Researcher: The target is a DUF3969 family protein from Marininema halotolerans: MKIEVNKKVEMEQLSLVICIGLLQAFKEGALTLEEIEQYFFSPYTAKKLEQIGLDKKITDIVWMGCELEDIASLIPGELNNEISSLINVSLKEIDKIKNKQLPDKLLR

The starting nanobody, numbered sequentially along its chain, is: QVQLVESGGGLVQAGGSLRLSCAASGSIASDFIAGWYRQAPGKQRELVAAITRFGRIFYADSVKGRFTLSRDNAKNTVYLQMNSLKPEDTAVYYCNVKDNRQYWGQGTQVTVSS

Computed backbone of the complex, before any changes:
């Protein structure tokens, strides 16, 4: 399966949707922390999105997701609050992007 | 190797203040994560305060408004300013620092007399 996104705004929207989906799946126990890190919350992904030129607010969400393992080890009582905060920030960033044209189909 | 040296502990009367320092010797990444933990006799070690690489600070509810954590990246040092100290703050305080490895200090005693 290949997913293709050519417009920067669509890349930003998709990245935020991926963040929300992975964070919610982790919160509900459907995915492990290692799995969401492998999918998206890694320095590799953050640097790749920076190279593409995505908005810093979005790449910061990815970087903050990279800290979840350290939060779990240092301050585990704050883990759920941090997950919820990242989801809320991601939703807020999606709201800022609203009123664009319909996105192109993702699958190729 | 990295060693952590805690200092600033001691005996203080209730309502008093202490400033703890934790200095990392050796080579450590400038974006280190750090925290202070404490352990009273017969109790489990508990978080007091922690700072992430983005500079976000978390406090235990029991110390909010009284303790202030700060980090000096140029000196590889973490500070815990403890104000309005209570007897229940009596414990050994441990510094924890992490970059790609985790380091623990030996601990510094804080005793708050009534």
């Amino acid at each position: 399966m290949k997913i293709e996104v050519n417009k920067k705004v669509e890349m930003e929207q998709l990245s935020l949707v991926i963040c929300i989906g992975l964070l919610q799946a982790f919160k509900e126990g459907a995915l492990t922390l290692e799995e969401i890190e492998q999918y998206f919350f890694s320095p590799y992904t953050a640097k790749k999105l920076e190279q593409i030129g995505l908005d810093k607010k979005i790449t910061d969400i990815v970087w903050m997701g990279c800290e979840l393992e350290d939060i779990a080890s240092l301050i585990p009582g704050e883990l759920n609050n941090e997950i919820s905060s990242l989801i809320n920030v991601s939703l807020k960033e999606i709201d800022k992007i609203k009123n664009k044209q319909l996105p192109d189909k993702l699958l190729r | 190797q990295v060693q952590l040296v805690e200092s600033g502990g001691g005996l203080v009367q209730a309502g008093g203040s202490l400033r703890l320092s934790c200095a990392a010797s050796g080579s450590i990444a400038s974006d280190f994560i750090a925290g202070w933990y404490r352990q009273a006799p017969g109790k489990q070690r508990e978080l007091v305060a922690a700072i992430t690489r983005f500079g976000r600070i978390f406090y235990a509810d029991s110390v909010k408004g009284r303790f202030t954590l700060s980090r000096d990246n140029a000196k590889n040092t973490v500070y815990l300013q403890m104000n309005s100290l209570k007897p229940e703050d009596t414990a050994v305080y441990y510094c924890n620092v992490k970059d790609n490895r985790q380091y623990w200090g030996q601990g510094t005693q804080v005793t708050v007399s009534s």

Modeller: All structures and binding outcomes here are computed, with no experiment behind them.

Researcher: Against the starting baseline, does predicted binding improve with T to K at position 52 and F to L at 54, both in CDR2?

Modeller: No, predicted binding declines. Binder T52 grazed target E67, and binder F54 lay against target W63 and E67. The variant has no reliable pose, so the cause is unclear.

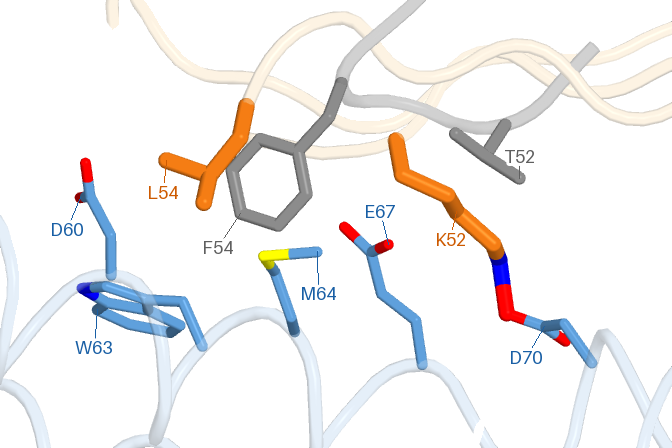
T52K and F54L near target W63, E67 and D70, with old side chains gray, new ones orange and target residues blue. Each close-up shows one of several predicted models, with close polar atoms joined by dashes; the discussion ignores those that don't recur across predictions.

Researcher: Is predicted binding preserved, improved or reduced by F to Y at position 54 and R to W at 56?

Modeller: Improved, making this the baseline. Binder Y54 trades target W63 for P43 and C66, keeping E67. Binder W56 gives up arginine's salt bridge to target E82 but covers E67, I71 and I75 as well as M64. Broader nonpolar contact may outweigh both that bridge and a lost hydrogen bond from framework Y37 to the target's L74 backbone.

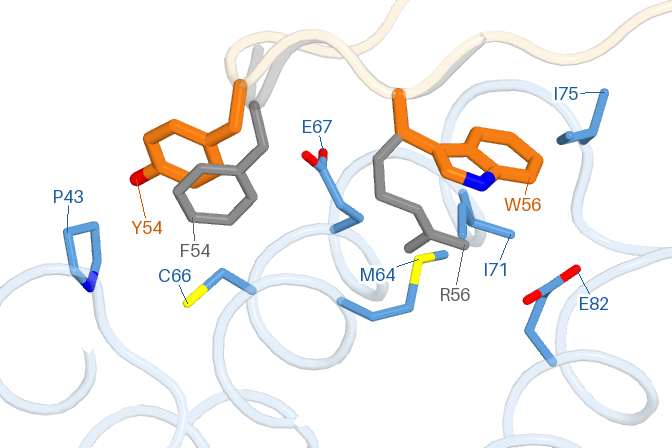
F54Y and R56W near target P43, M64, C66, E67, I71 and I75, with the old binder overlaid on the new pose.

Researcher: Claim: I to V at position 33 in CDR1, with F to I at 58 in CDR2, beats the baseline. Agree or disagree?

Modeller: Disagree; it is predicted to bind worse. Binder V33 keeps target L74 but loses D70, while binder I58 keeps target I75 and swaps E78 for L74. Binder A50 picks up target L74, but binder L47 and W56 lose target I75, suggesting the smaller side chains fit less snugly.

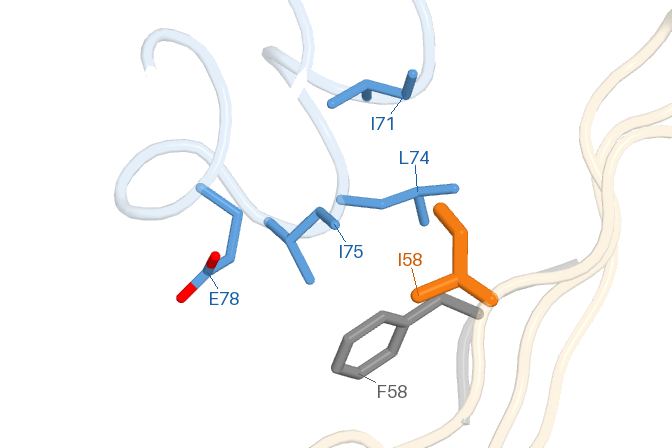
F58I beside target I71, L74, I75 and E78.

Researcher: Do R to K at position 53 and Y to R at 54 improve on the baseline?

Modeller: No, predicted binding falls sharply, with no dependable pose. In the baseline, binder R53 holds target D70 through a salt bridge and backbone hydrogen bond, and Y54 covers target P43, C66 and E67. Keeping a positive charge at 53 is not enough in this pairing.

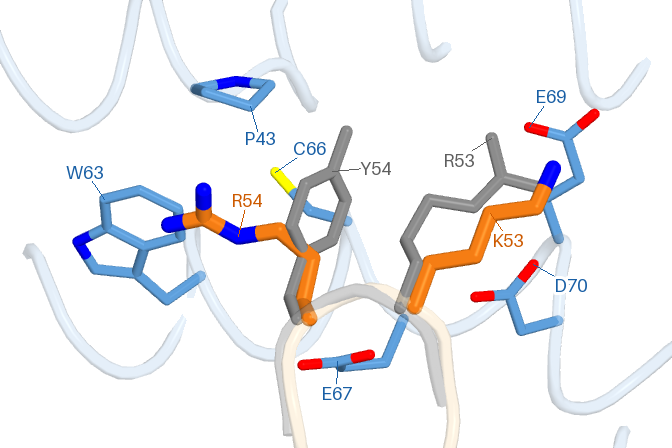
R53K and Y54R near target P43, C66, E67 and D70, overlaid on the earlier pose.

Researcher: Do W to R at position 56 and N to D at 100, in CDR3, preserve, improve or reduce binding?

Modeller: They reduce it, in the prediction. Binder R56 forms salt bridges with target E67 and E82 but abandons M64, I71 and I75. Binder Y37 regains its hydrogen bond, Y54 loses target P43, and position 100 makes no steady contact either way. Charge pairing seems a poor replacement for nonpolar coverage.

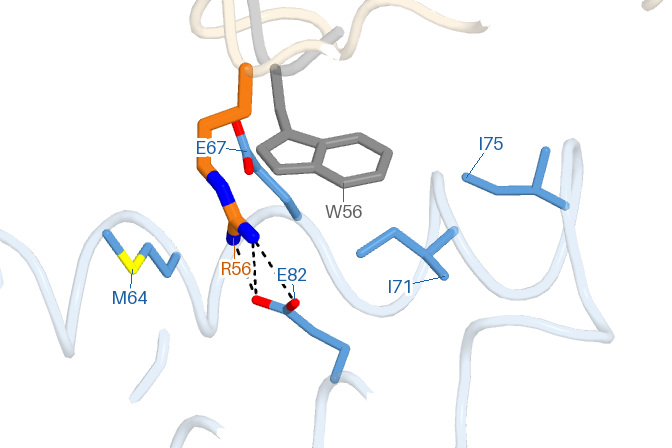
W56R among target M64, E67, I71, I75 and E82.

Researcher: Claim: I to Y at position 33 with F to L at 58 makes a better binder.

Modeller: Disagree; predicted binding is far worse. Binder I33 rested on target D70 and L74, and F58 on target I75 and E78. The variant's placement is too uncertain to show which substitution matters.

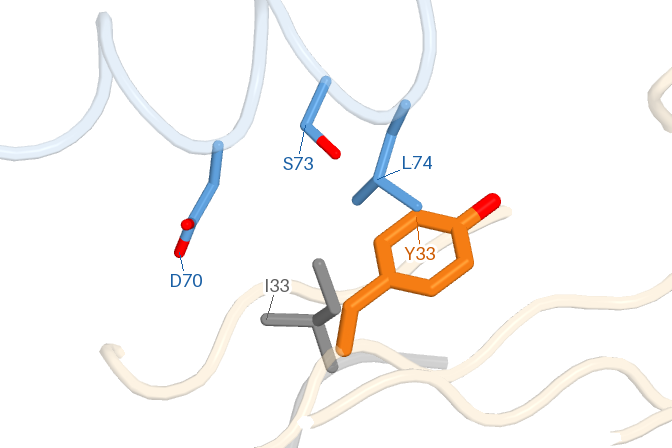
I33Y near target D70, S73 and L74, overlaid on the earlier pose.

Researcher: Is binding better with R to S at position 53 and Y to W at 54?

Modeller: No, it is expected to be much weaker, and no credible pose emerges. Serine cannot form a salt bridge with target D70, and tryptophan may fit poorly beside target P43 and C66. Either could be responsible.

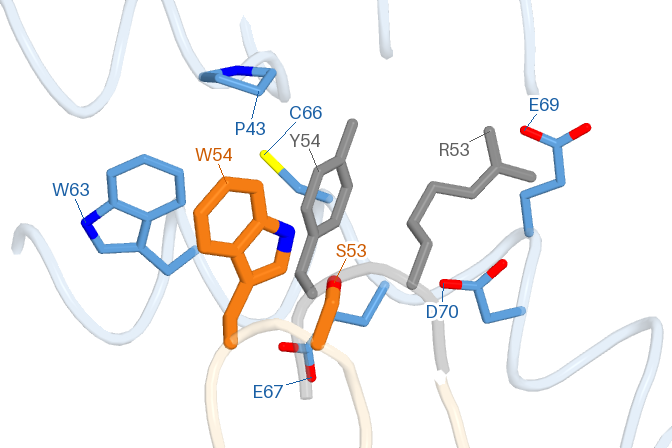
R53S and Y54W near target P43, C66, E67 and D70.

Researcher: Is binding preserved, improved or reduced after I to L at position 33 and T to N at 52?

Modeller: Greatly reduced, by prediction, with no settled pose. Baseline T52 hydrogen-bonds to target E67 and touches D70, which binder I33 also contacts. Both substitutions remove branching next to the backbone, so shape may matter even when the chemistry is similar.

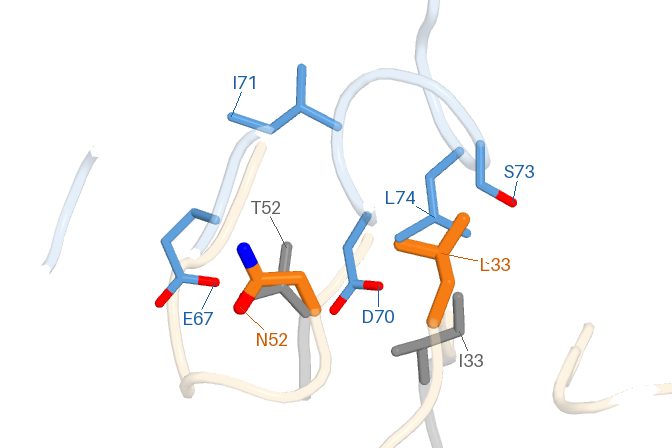
I33L and T52N near target E67, D70 and L74, overlaid on the earlier pose.

Researcher: Claim: W to K at position 56 with K to S at 98, in CDR3, outperforms the baseline.

Modeller: Disagree; modelled binding is worse. Binder K56 keeps target E67 and I71 and pairs with E82, but loses M64 and I75. Binder S98 drops lysine's hydrogen bonds to target S73. New contacts from binder Y54, G55 and F58 apparently do not compensate.

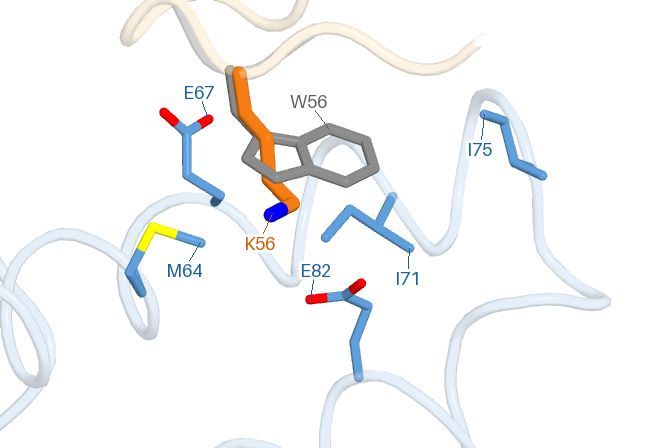
W56K among target M64, E67, I71, I75 and E82.

Researcher: Does binding improve with T to F at position 52 and N to D at 100?

Modeller: Yes, predicted binding improves greatly, and this becomes the baseline. Binder F52 gives up threonine's hydrogen bond but spreads across target E67, D70, I71, L74 and I75. The backbones of binder R53 and Y54 now bond to target E67, although R53's backbone bond to target D70 and K98's bond to the target's S73 side chain go. Binder D100 has no steady contact, so the ring filling a nonpolar patch is the likelier explanation, though it is not tested alone.

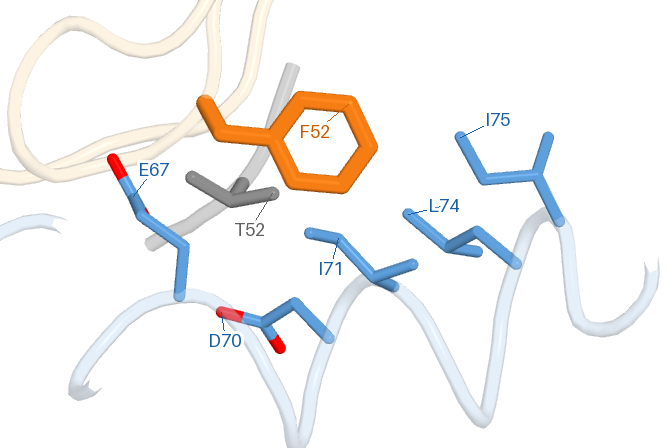
T52F among target E67, D70, I71, L74 and I75.

Researcher: With D to G at position 31 in CDR1 and W to R at 56, is binding preserved, improved or reduced?

Modeller: Predicted binding is reduced. Binder position 31 has no lasting contact before or after. Binder R56 keeps target M64 and E67 and forms a salt bridge with E82, but loses I71 and I75, again suggesting that covering those isoleucines matters more.

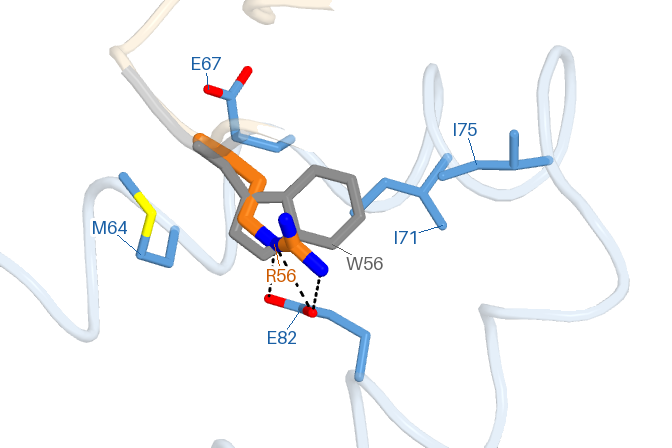
W56R near target M64, E67, I71, I75 and E82.

Researcher: Claim: F to A at position 52 with Y to K at 54 binds better.

Modeller: Disagree; it is predicted to be far worse and cannot be placed reliably. The substitutions remove the rings covering target I71, L74 and I75 on one side and P43, W63 and C66 on the other, probably leaving too little nonpolar contact.

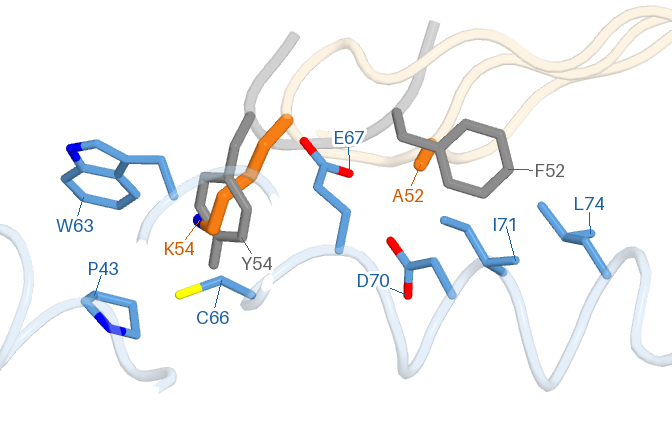
F52A and Y54K near target P43, W63, C66, I71 and L74.

Researcher: Do R to A at position 53 and G to R at 55, in CDR2, improve binding?

Modeller: No, computed binding declines. Both binder positions keep their backbone hydrogen bonds to target E67, but the salt bridge to target D70 disappears and binder R55 supplies no replacement. That loss, or glycine's lost flexibility, may explain it.

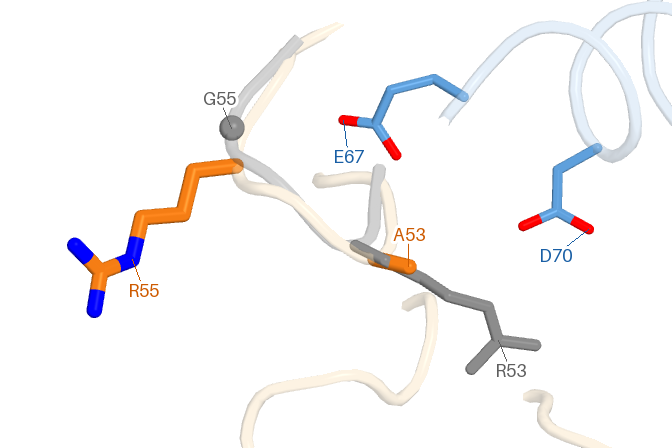
R53A and G55R beside target E67 and D70.

Researcher: Do I to W at position 33 and K to I at 98 preserve, improve or reduce binding?

Modeller: Predicted binding is roughly preserved, so the baseline stays. Binder W33 keeps target L74 but loses D70. Binder I98 settles against target L74, which lysine only brushed, while binder F52 loses that contact. The gains and losses may cancel.

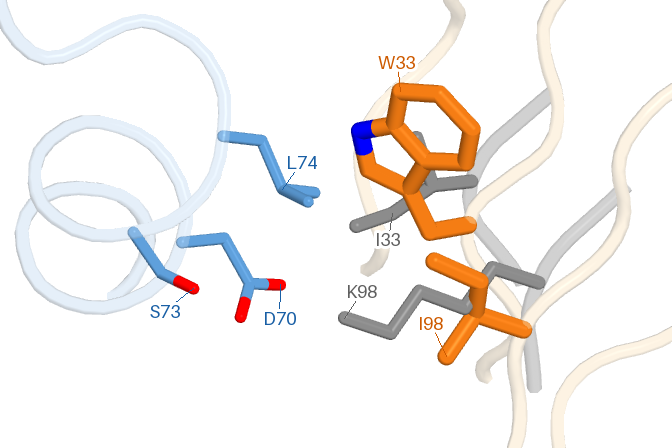
I33W and K98I near target D70, S73 and L74.

Researcher: Claim: R to W at position 53 with Y to Q at 54 improves on the baseline.

Modeller: Disagree; expected binding is much worse, with no trustworthy pose. The binder loses both the charge facing target D70 and the ring against target P43, W63 and C66, and their effects cannot be separated.

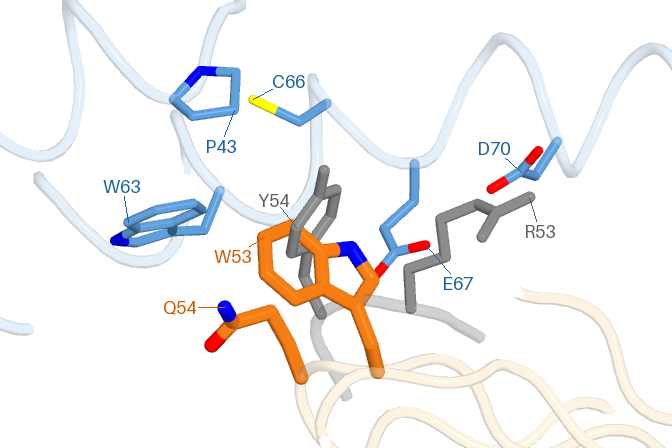
R53W and Y54Q near target P43, W63, C66 and D70.

Researcher: Is binding improved by A to P at position 34 in CDR1 and F to W at 58?

Modeller: Yes, predicted binding improves, and both join the baseline. Binder W58 meets target I75 and E78 just as phenylalanine did, P34 makes no steady contact, and K98 now rests on target L74. A broader ring or a stiffer loop might help, but the contacts do not settle it.

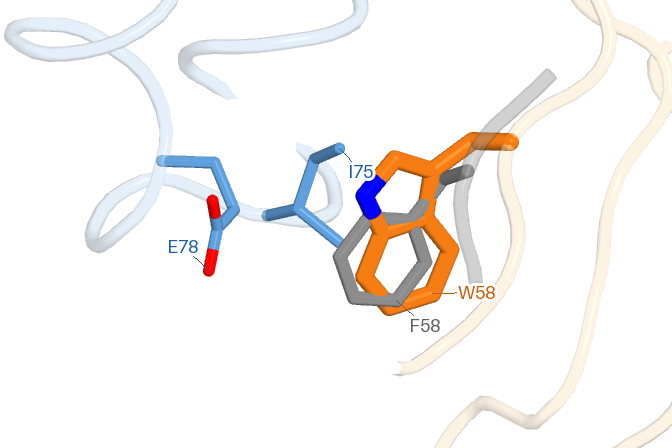
F58W beside target I75 and E78.

Researcher: Is binding preserved, improved or reduced following F to Y at position 52 and G to D at 55?

Modeller: Sharply reduced in the prediction, with no convincing pose. Tyrosine brings a hydroxyl to the patch around target I71, L74 and I75, while aspartate adds negative charge where binder G55 bonded to target E67. Either could be disruptive.

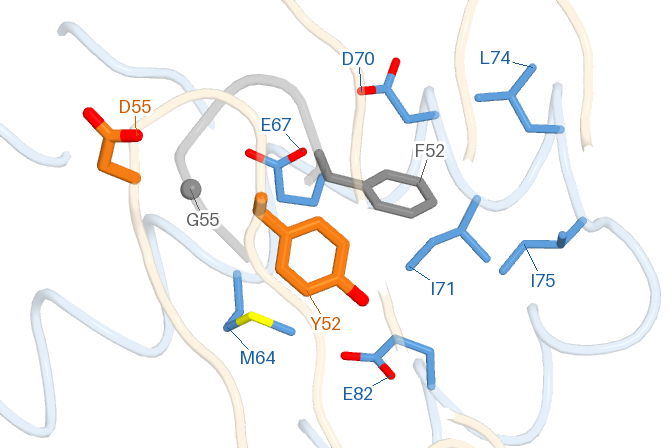
F52Y and G55D near target E67, D70, I71, L74 and I75.

Researcher: Claim: F to T at position 52 with W to L at 58 is a better binder.

Modeller: Disagree; predicted binding is far worse and the pose is unresolved. Both original binder rings lay against target I75, and smaller side chains probably leave that region poorly covered.

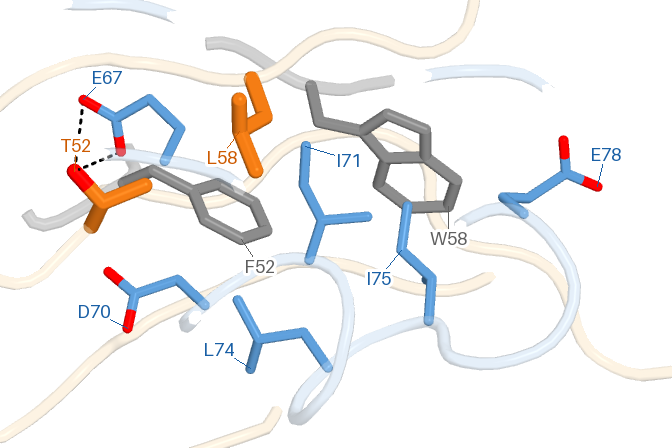
F52T and W58L near target I71, L74, I75 and E78.

Researcher: Does binding improve with F to Y at position 52 and Y to F at 54?

Modeller: No, predicted binding drops steeply, with no reliable placement. This adds a hydroxyl to the binder ring facing target I71, L74 and I75, and removes one from the ring facing target P43 and C66. Both variants with Y52 fare badly, suggesting its hydroxyl fits poorly, though each carries another substitution.

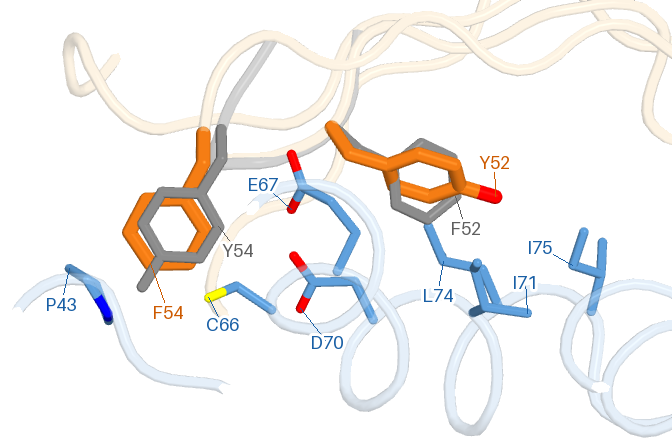
F52Y and Y54F near target P43, C66, I71, L74 and I75.

Researcher: Which design is best overall?

Modeller: The one carrying P34, F52, Y54, W56, W58 and D100, which has a confidently modelled interface and is predicted to bind far better than the start: QVQLVESGGGLVQAGGSLRLSCAASGSIASDFIPGWYRQAPGKQRELVAAIFRYGWIWYADSVKGRFTLSRDNAKNTVYLQMNSLKPEDTAVYYCNVKDDRQYWGQGTQVTVSS

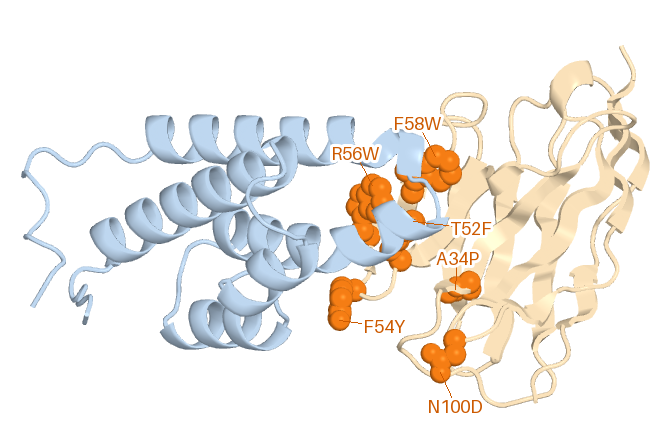
The final complex, with the target pale blue, the binder pale orange and side chains differing from the start as orange spheres.

Researcher: What does this target want from a binder?

Modeller: The predictions favor an aromatic CDR2 covering the target's helices and the loop residue I75. That means binder F52 over target I71, L74 and I75; Y54 against target P43, W63 and C66; W56 across target M64, I71 and I75; and W58 on target I75 and E78. Binder R53 pairs with target D70, the binder backbone from 53 to 56 hydrogen-bonds to target E67, and binder I33 and K98 flank target L74.

They disfavor trading the rings for small or charged side chains, even when position 56 gains a salt bridge, and they argue against tyrosine at 52 or replacing R53 or G55. Because the substitutions come in pairs, these preferences remain inferences.